Designing an antibody Fv against ribosomal protein bL21

The target is bL21, a protein of the large ribosomal subunit, from Corynebacterium aurimucosum.

Target sequence: MYAIVKTGGKQYKVAEGDLVKVEKIEGEPGSSVALTPVLLVDGATVKSKAADLEKVSVSAEIVEQGKGPKIDILKYKNKTGYKRRLGHRQPVTTLKITGIK

The starting Fv, heavy and light variable domains: VH: EVQLEQSGAELMKPGASVKISCKATGYTFTKFFMEWIKQRPGHSLEWIGEILPENGDTYYNEKVKGKVTFTADASSNTAYMQLSSLTSEDSAVYYCARRKHGADYWGQGTTLTVSS VL: DIELTQSPATLSVTPGDSVSLSCRASQSVIYILHWYQQKSHESPRLLIKYASELESGIPSRFSGSGSGTDFTLSINSVETEDFGVYFCQQARIRPTTFGGGTKLDIK

The site lies mostly on strands, with target E16, E28 and P29 in loops. It mixes nonpolar residues such as target L19 and V63 with charged ones such as target E61, E64, K96 and K101. Numbering runs sequentially along each chain and follows no antibody scheme. All structures and binding effects here are computed rather than measured, and they may be mistaken. Each variant is built on the running best and compared with it.

1. What does R to Y at position 92 of the light chain, in CDR-L3, do? It is predicted to be deleterious. The arginine rests against target G17 and hydrogen-bonds to its backbone. With tyrosine, no reliable placement emerges, so there are no new contacts to interpret. A rigid ring may fit here less easily than a flexible polar chain. The starting design remains the running best.

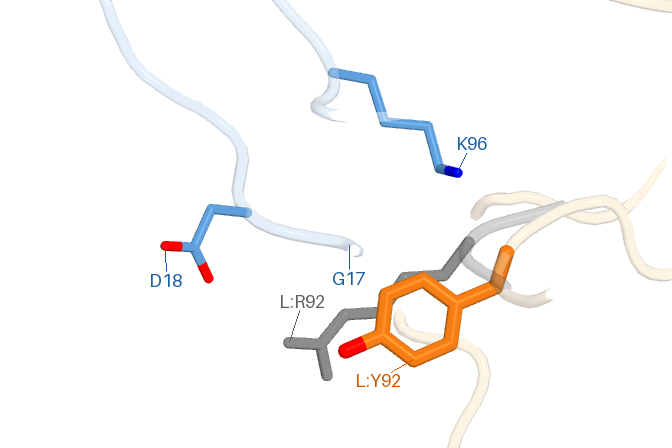
Light R to Y at position 92 near target G17, D18 and K96, with the old side chain gray, the new one orange and target residues blue. Here and below, any dashes link polar atoms that lie close in one sampled model; some don't hold up in repeat predictions, and the text doesn't count them.

2. How does Y to L at position 50 of the light chain, in CDR-L2, fare? The prediction is neutral. Leucine lies against target V63 just as tyrosine does, which suggests that this nonpolar contact needs neither a ring nor a hydroxyl. Tyrosine stays.

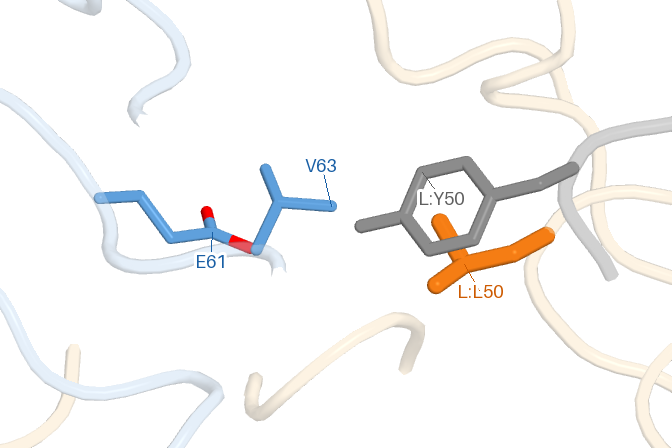
Light Y to L at position 50, with target E61 and V63.

3. What follows from H to G at position 101 of the heavy chain, in CDR-H3? This variant is predicted to bind more tightly. Histidine leans on target P29 and V63; glycine gives up those contacts and hydrogen-bonds through its backbone to target E61. Removing the side chain probably lets the main chain approach the carboxylate. This becomes the running best.

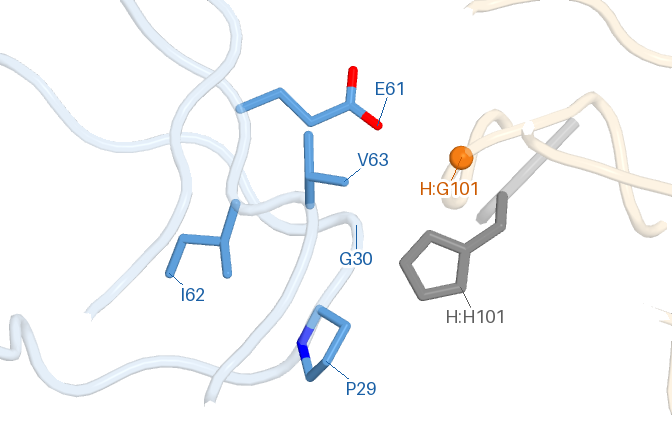
Heavy H to G at position 101, with target P29, G30, E61, I62 and V63.

4. And T to Y at position 96 of the light chain, in CDR-L3? It comes out ahead in the prediction. Threonine has no consistent contact with the target, whereas the longer tyrosine hydrogen-bonds to target K96. Elsewhere, the backbone bond between heavy K31 and target S32 disappears, as do the bond from heavy G101 to target E61 and the packing of light R94 on target T98. Reaching the lysine apparently outweighs these losses, and the tyrosine is carried forward.

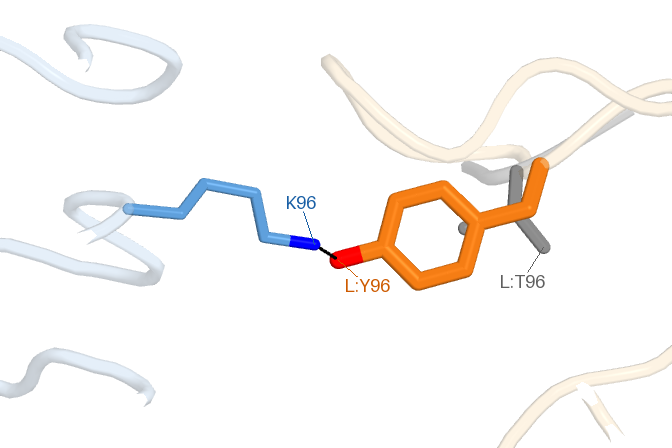
Light T to Y at position 96, with target K96.

5. What happens with I to Y at position 30 of the light chain, in CDR-L1? The variant is level by the score. Isoleucine touches target L19, and tyrosine spreads over target D18 as well. Light Y31 picks up target V63, while heavy K100 leaves target P29. Covering more surface brings no evident advantage, so isoleucine is retained.

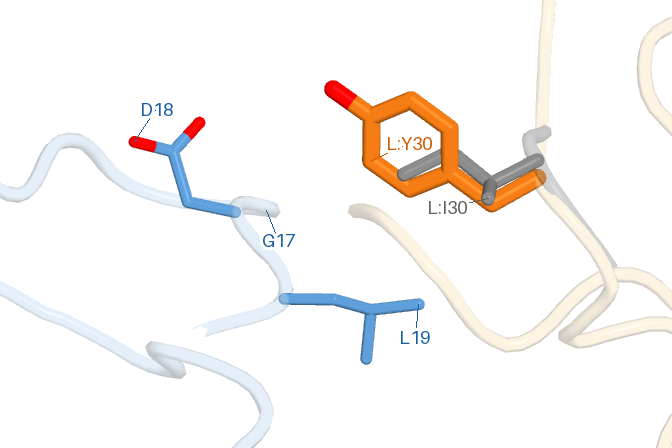
Light I to Y at position 30, with target G17, D18 and L19.

6. What of K to A at position 100 of the heavy chain, in CDR-H3, together with E to R at position 53 of the light chain, in CDR-L2? The pair is superior by the score. Heavy K100 forms a salt bridge with target E28 and touches target P29; alanine instead sits against target G30. Light E53 has no lasting contact, but arginine forms a salt bridge with target E64 and a hydrogen bond to the backbone of target V63. Heavy K31 regains its bond with target S32, and the backbone of light R92 bonds to target K96. Reversing a negative charge near a target glutamate makes chemical sense, and alanine may allow a closer fit, but their contributions cannot be separated. Both enter the running best.

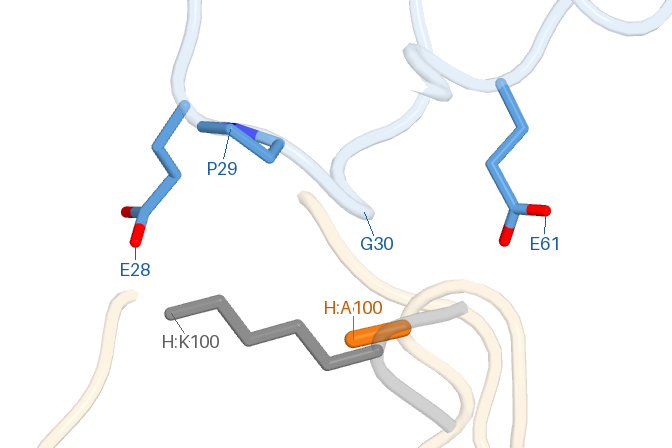
Heavy K to A at position 100, with target E28, P29, G30 and E61.

7. Where does R to P at position 94 of the light chain, in CDR-L3, lead? Its predicted effect is neutral. The arginine's hydrogen bond to the backbone of target T98 gives way to proline resting on target E16. Meanwhile the backbone of heavy T58 bonds to target K101, and heavy Y59 meets target G99. The exchanges seem to balance, and arginine stays.

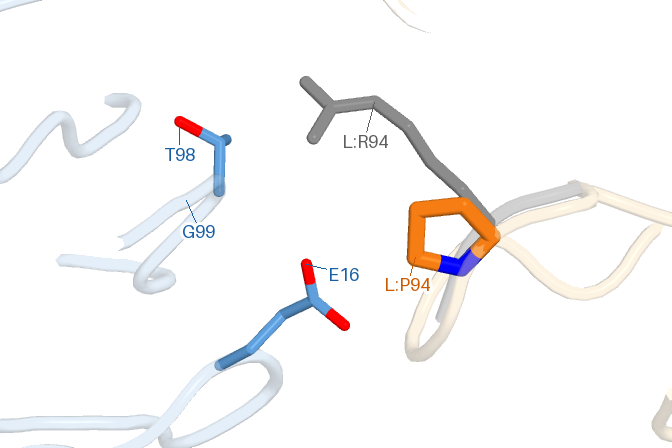
Light R to P at position 94, with target E16, T98 and G99.

8. How does F to Y at position 32 of the heavy chain, in CDR-H1, combine with R to Y at position 92 of the light chain? The variant ties with the running best in the prediction. Heavy Y32 keeps the phenylalanine's contacts with target G30 and S31 but drops target E28. Light Y92 loses target G17 while retaining the backbone bond to target K96. Heavy F33 now touches target T98, heavy T58 bonds to target K101, and light R94 pairs with target E16, but heavy D57 loses its salt bridge with target K101. Light Y92 is tolerated here, unlike in variant 1; whether its partner substitution or the altered background is responsible is unclear. Neither substitution is kept.

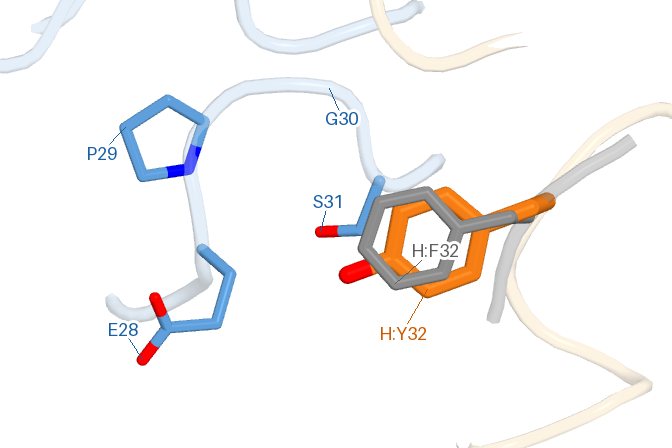
Heavy F to Y at position 32, with target E28, P29, G30 and S31.

9. What about R to F at position 92 of the light chain, on its own? It is predicted to bind more weakly. Phenylalanine still touches target G17 and keeps the backbone bond to target K96, but its side chain cannot hydrogen-bond to the G17 backbone. Light R94 gains a salt bridge with target E16 as heavy D57 loses its own with target K101. Variant 8 undergoes similar changes without penalty, so the contacts do not fully explain the decline. Arginine is retained.

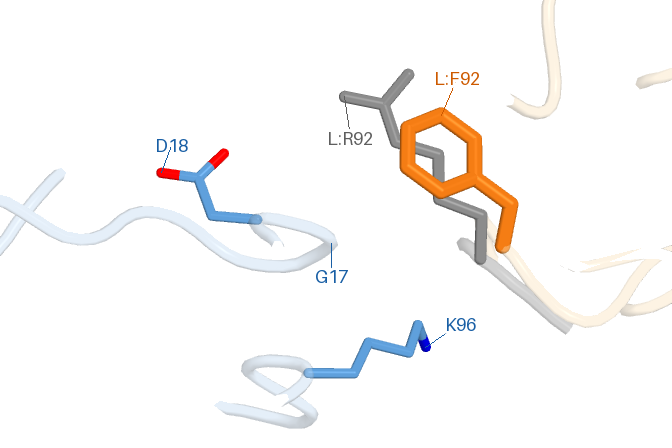
Light R to F at position 92, with target G17, D18 and K96.

10. What comes of F to Y at position 32 of the heavy chain with I to V at position 30 of the light chain? The score shows little difference. Heavy Y32 again holds target G30 and S31 and lets go of target E28, while the smaller light V30 still reaches target L19. The salt bridge from heavy D57 to target K101 is lost. These conservative substitutions preserve most of the packing, which may explain the tie, and neither is adopted.

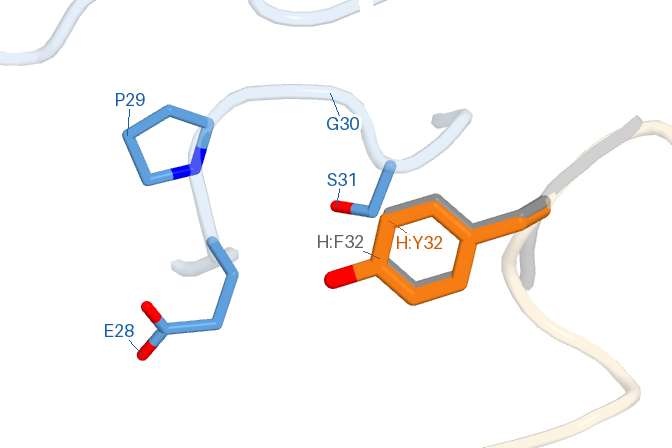
Heavy F to Y at position 32, with target E28, P29, G30 and S31.

11. How does the heavy chain take F to W at position 33, in CDR-H1, plus D to E at position 57, in CDR-H2? Together they are predicted to be neutral. Tryptophan, like phenylalanine, only grazes target S32, and glutamate makes the same salt bridge with target K101 as aspartate. Light R92 loses its backbone bond to target K96. The larger side chains find nothing new, and the running best stands.

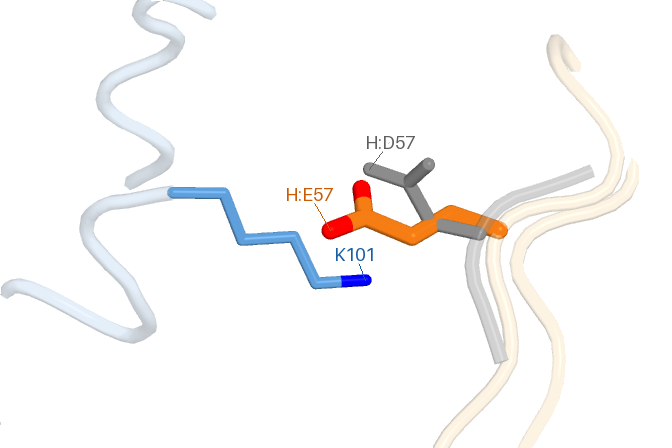
Heavy D to E at position 57, with target K101.

12. What is the effect of R to K at position 53 of the light chain? Predicted binding is about the same. Arginine engages target E64 and the backbone of target V63, yet lysine makes no persistent contact. Those specific bonds therefore seem dispensable. Having a positive charge here, or simply no glutamate, may matter more, though variant 6 could also owe its gain to heavy A100. Arginine stays.

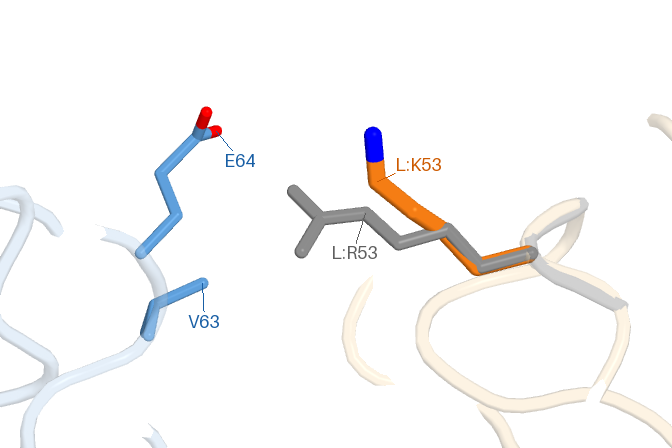
Light R to K at position 53, with target V63 and E64.

13. Now what of F to H at position 32 of the heavy chain with R to K at position 92 of the light chain? They come out even in the prediction. Heavy H32 leaves target E28, still touches target G30 and S31, and adds a hydrogen bond to the G30 backbone. Light K92 keeps the packing on target G17 and the backbone bond to target K96, but not the hydrogen bond to G17. Light R94 pairs with target E16, while salt bridges vanish between heavy D57 and target K101 and between heavy R99 and target E61. Gains and losses may cancel, and neither substitution is carried forward.

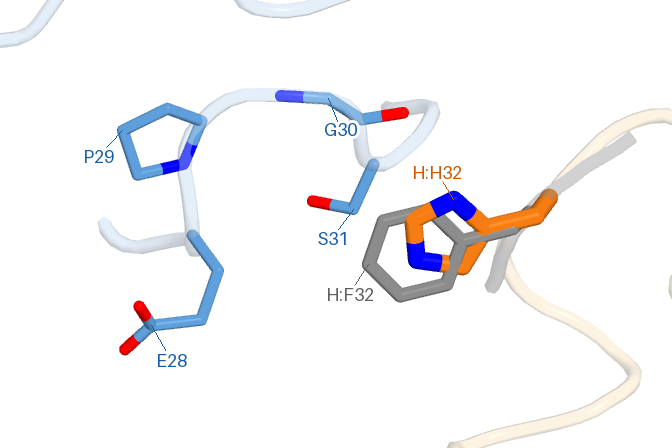
Heavy F to H at position 32, with target E28, P29, G30 and S31.

14. How does R to D at position 92 of the light chain compare? This charge reversal is predicted to be neutral. Aspartate leaves target G17 and adds a salt bridge with target K96 to the existing backbone bond, while light A91 and Y96 lose their bonds to that lysine. Heavy F33 gains target T98, heavy T58 replaces heavy D57 at target K101, and light R94 pairs with target E16. The lysine apparently trades partners for no net gain. Position 92 does not seem to require a positive charge, though arginine remains in place.

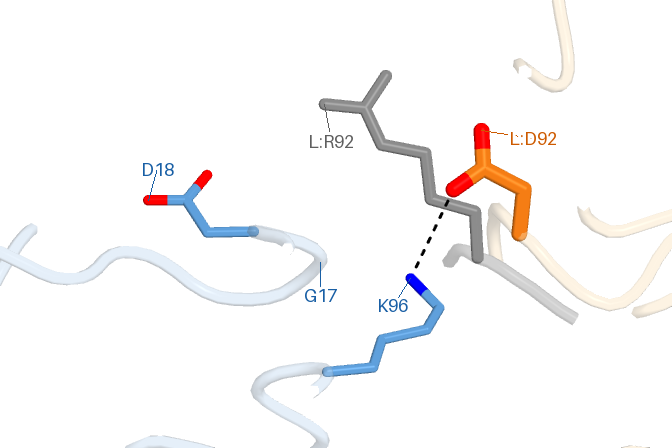
Light R to D at position 92, with target G17, D18 and K96.

15. What does G to K at position 101 of the heavy chain bring? The variant falls behind in the prediction. Lysine lies against target P29 and forms no salt bridge with target E61, and the glycine's backbone bond to that glutamate is gone. Light R53 also loses its bond to target V63, and light R92 its bond to target K96. As with histidine, a large side chain here probably holds the loop away from the target. Glycine is kept.

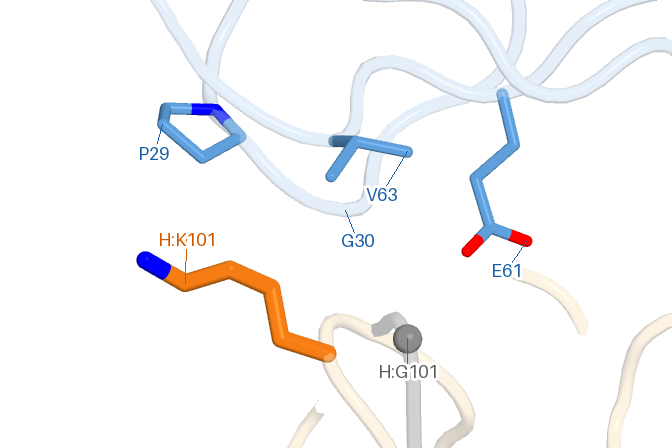
Heavy G to K at position 101, with target P29, G30, E61 and V63.

16. What results from I to V at position 32 of the light chain, in CDR-L1? The score is essentially unchanged. Valine preserves the contact with target L19 and also touches target K96, while light R92 loses its backbone bond to that lysine. Either branched nonpolar side chain seems to serve, and isoleucine stays.

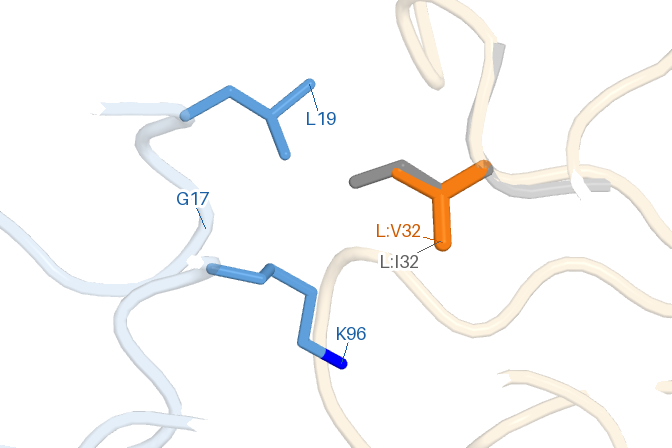
Light I to V at position 32, with target G17, L19 and K96.

The best design overall is variant 6, which carries heavy A100 and G101 with light R53 and Y96. It is predicted to bind far more tightly than the starting design, and its interface is modelled with confidence.

Final sequences: VH: EVQLEQSGAELMKPGASVKISCKATGYTFTKFFMEWIKQRPGHSLEWIGEILPENGDTYYNEKVKGKVTFTADASSNTAYMQLSSLTSEDSAVYYCARRAGGADYWGQGTTLTVSS VL: DIELTQSPATLSVTPGDSVSLSCRASQSVIYILHWYQQKSHESPRLLIKYASRLESGIPSRFSGSGSGTDFTLSINSVETEDFGVYFCQQARIRPYTFGGGTKLDIK

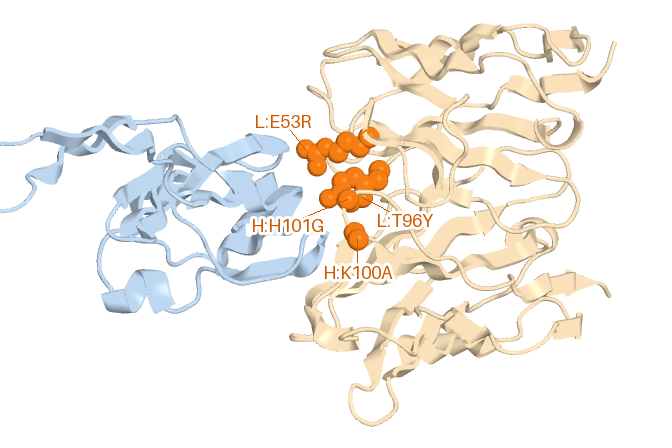
The whole final complex, with the target pale blue, the binder pale orange and the side chains that differ from the start as orange spheres.

What, then, does this target want from a binder? The predictions favor glycine at heavy 101, where the backbone can reach target E61, and tyrosine at light 96, which reaches target K96 alongside the backbones of light 91 and 92. They also favor alanine at heavy 100, against target G30, combined with a basic residue at light 53, near target E64, although that gain is established only for the pair.

Around these positions, the modelled interface rests on nonpolar contacts from light 30 to 32 on target L19, light 50 on target V63 and heavy 52 on target S32, with a ring at heavy 32 over target G30 and S31. Where tested, these tolerate substitution without improving. Heavy D57 and R99 supply salt bridges to target K101 and E61, but either can be lost in a variant that still ties. The predictions argue against large side chains such as histidine or lysine at heavy 101, and for caution with aromatic residues at light 92, where arginine, lysine and aspartate are all accommodated.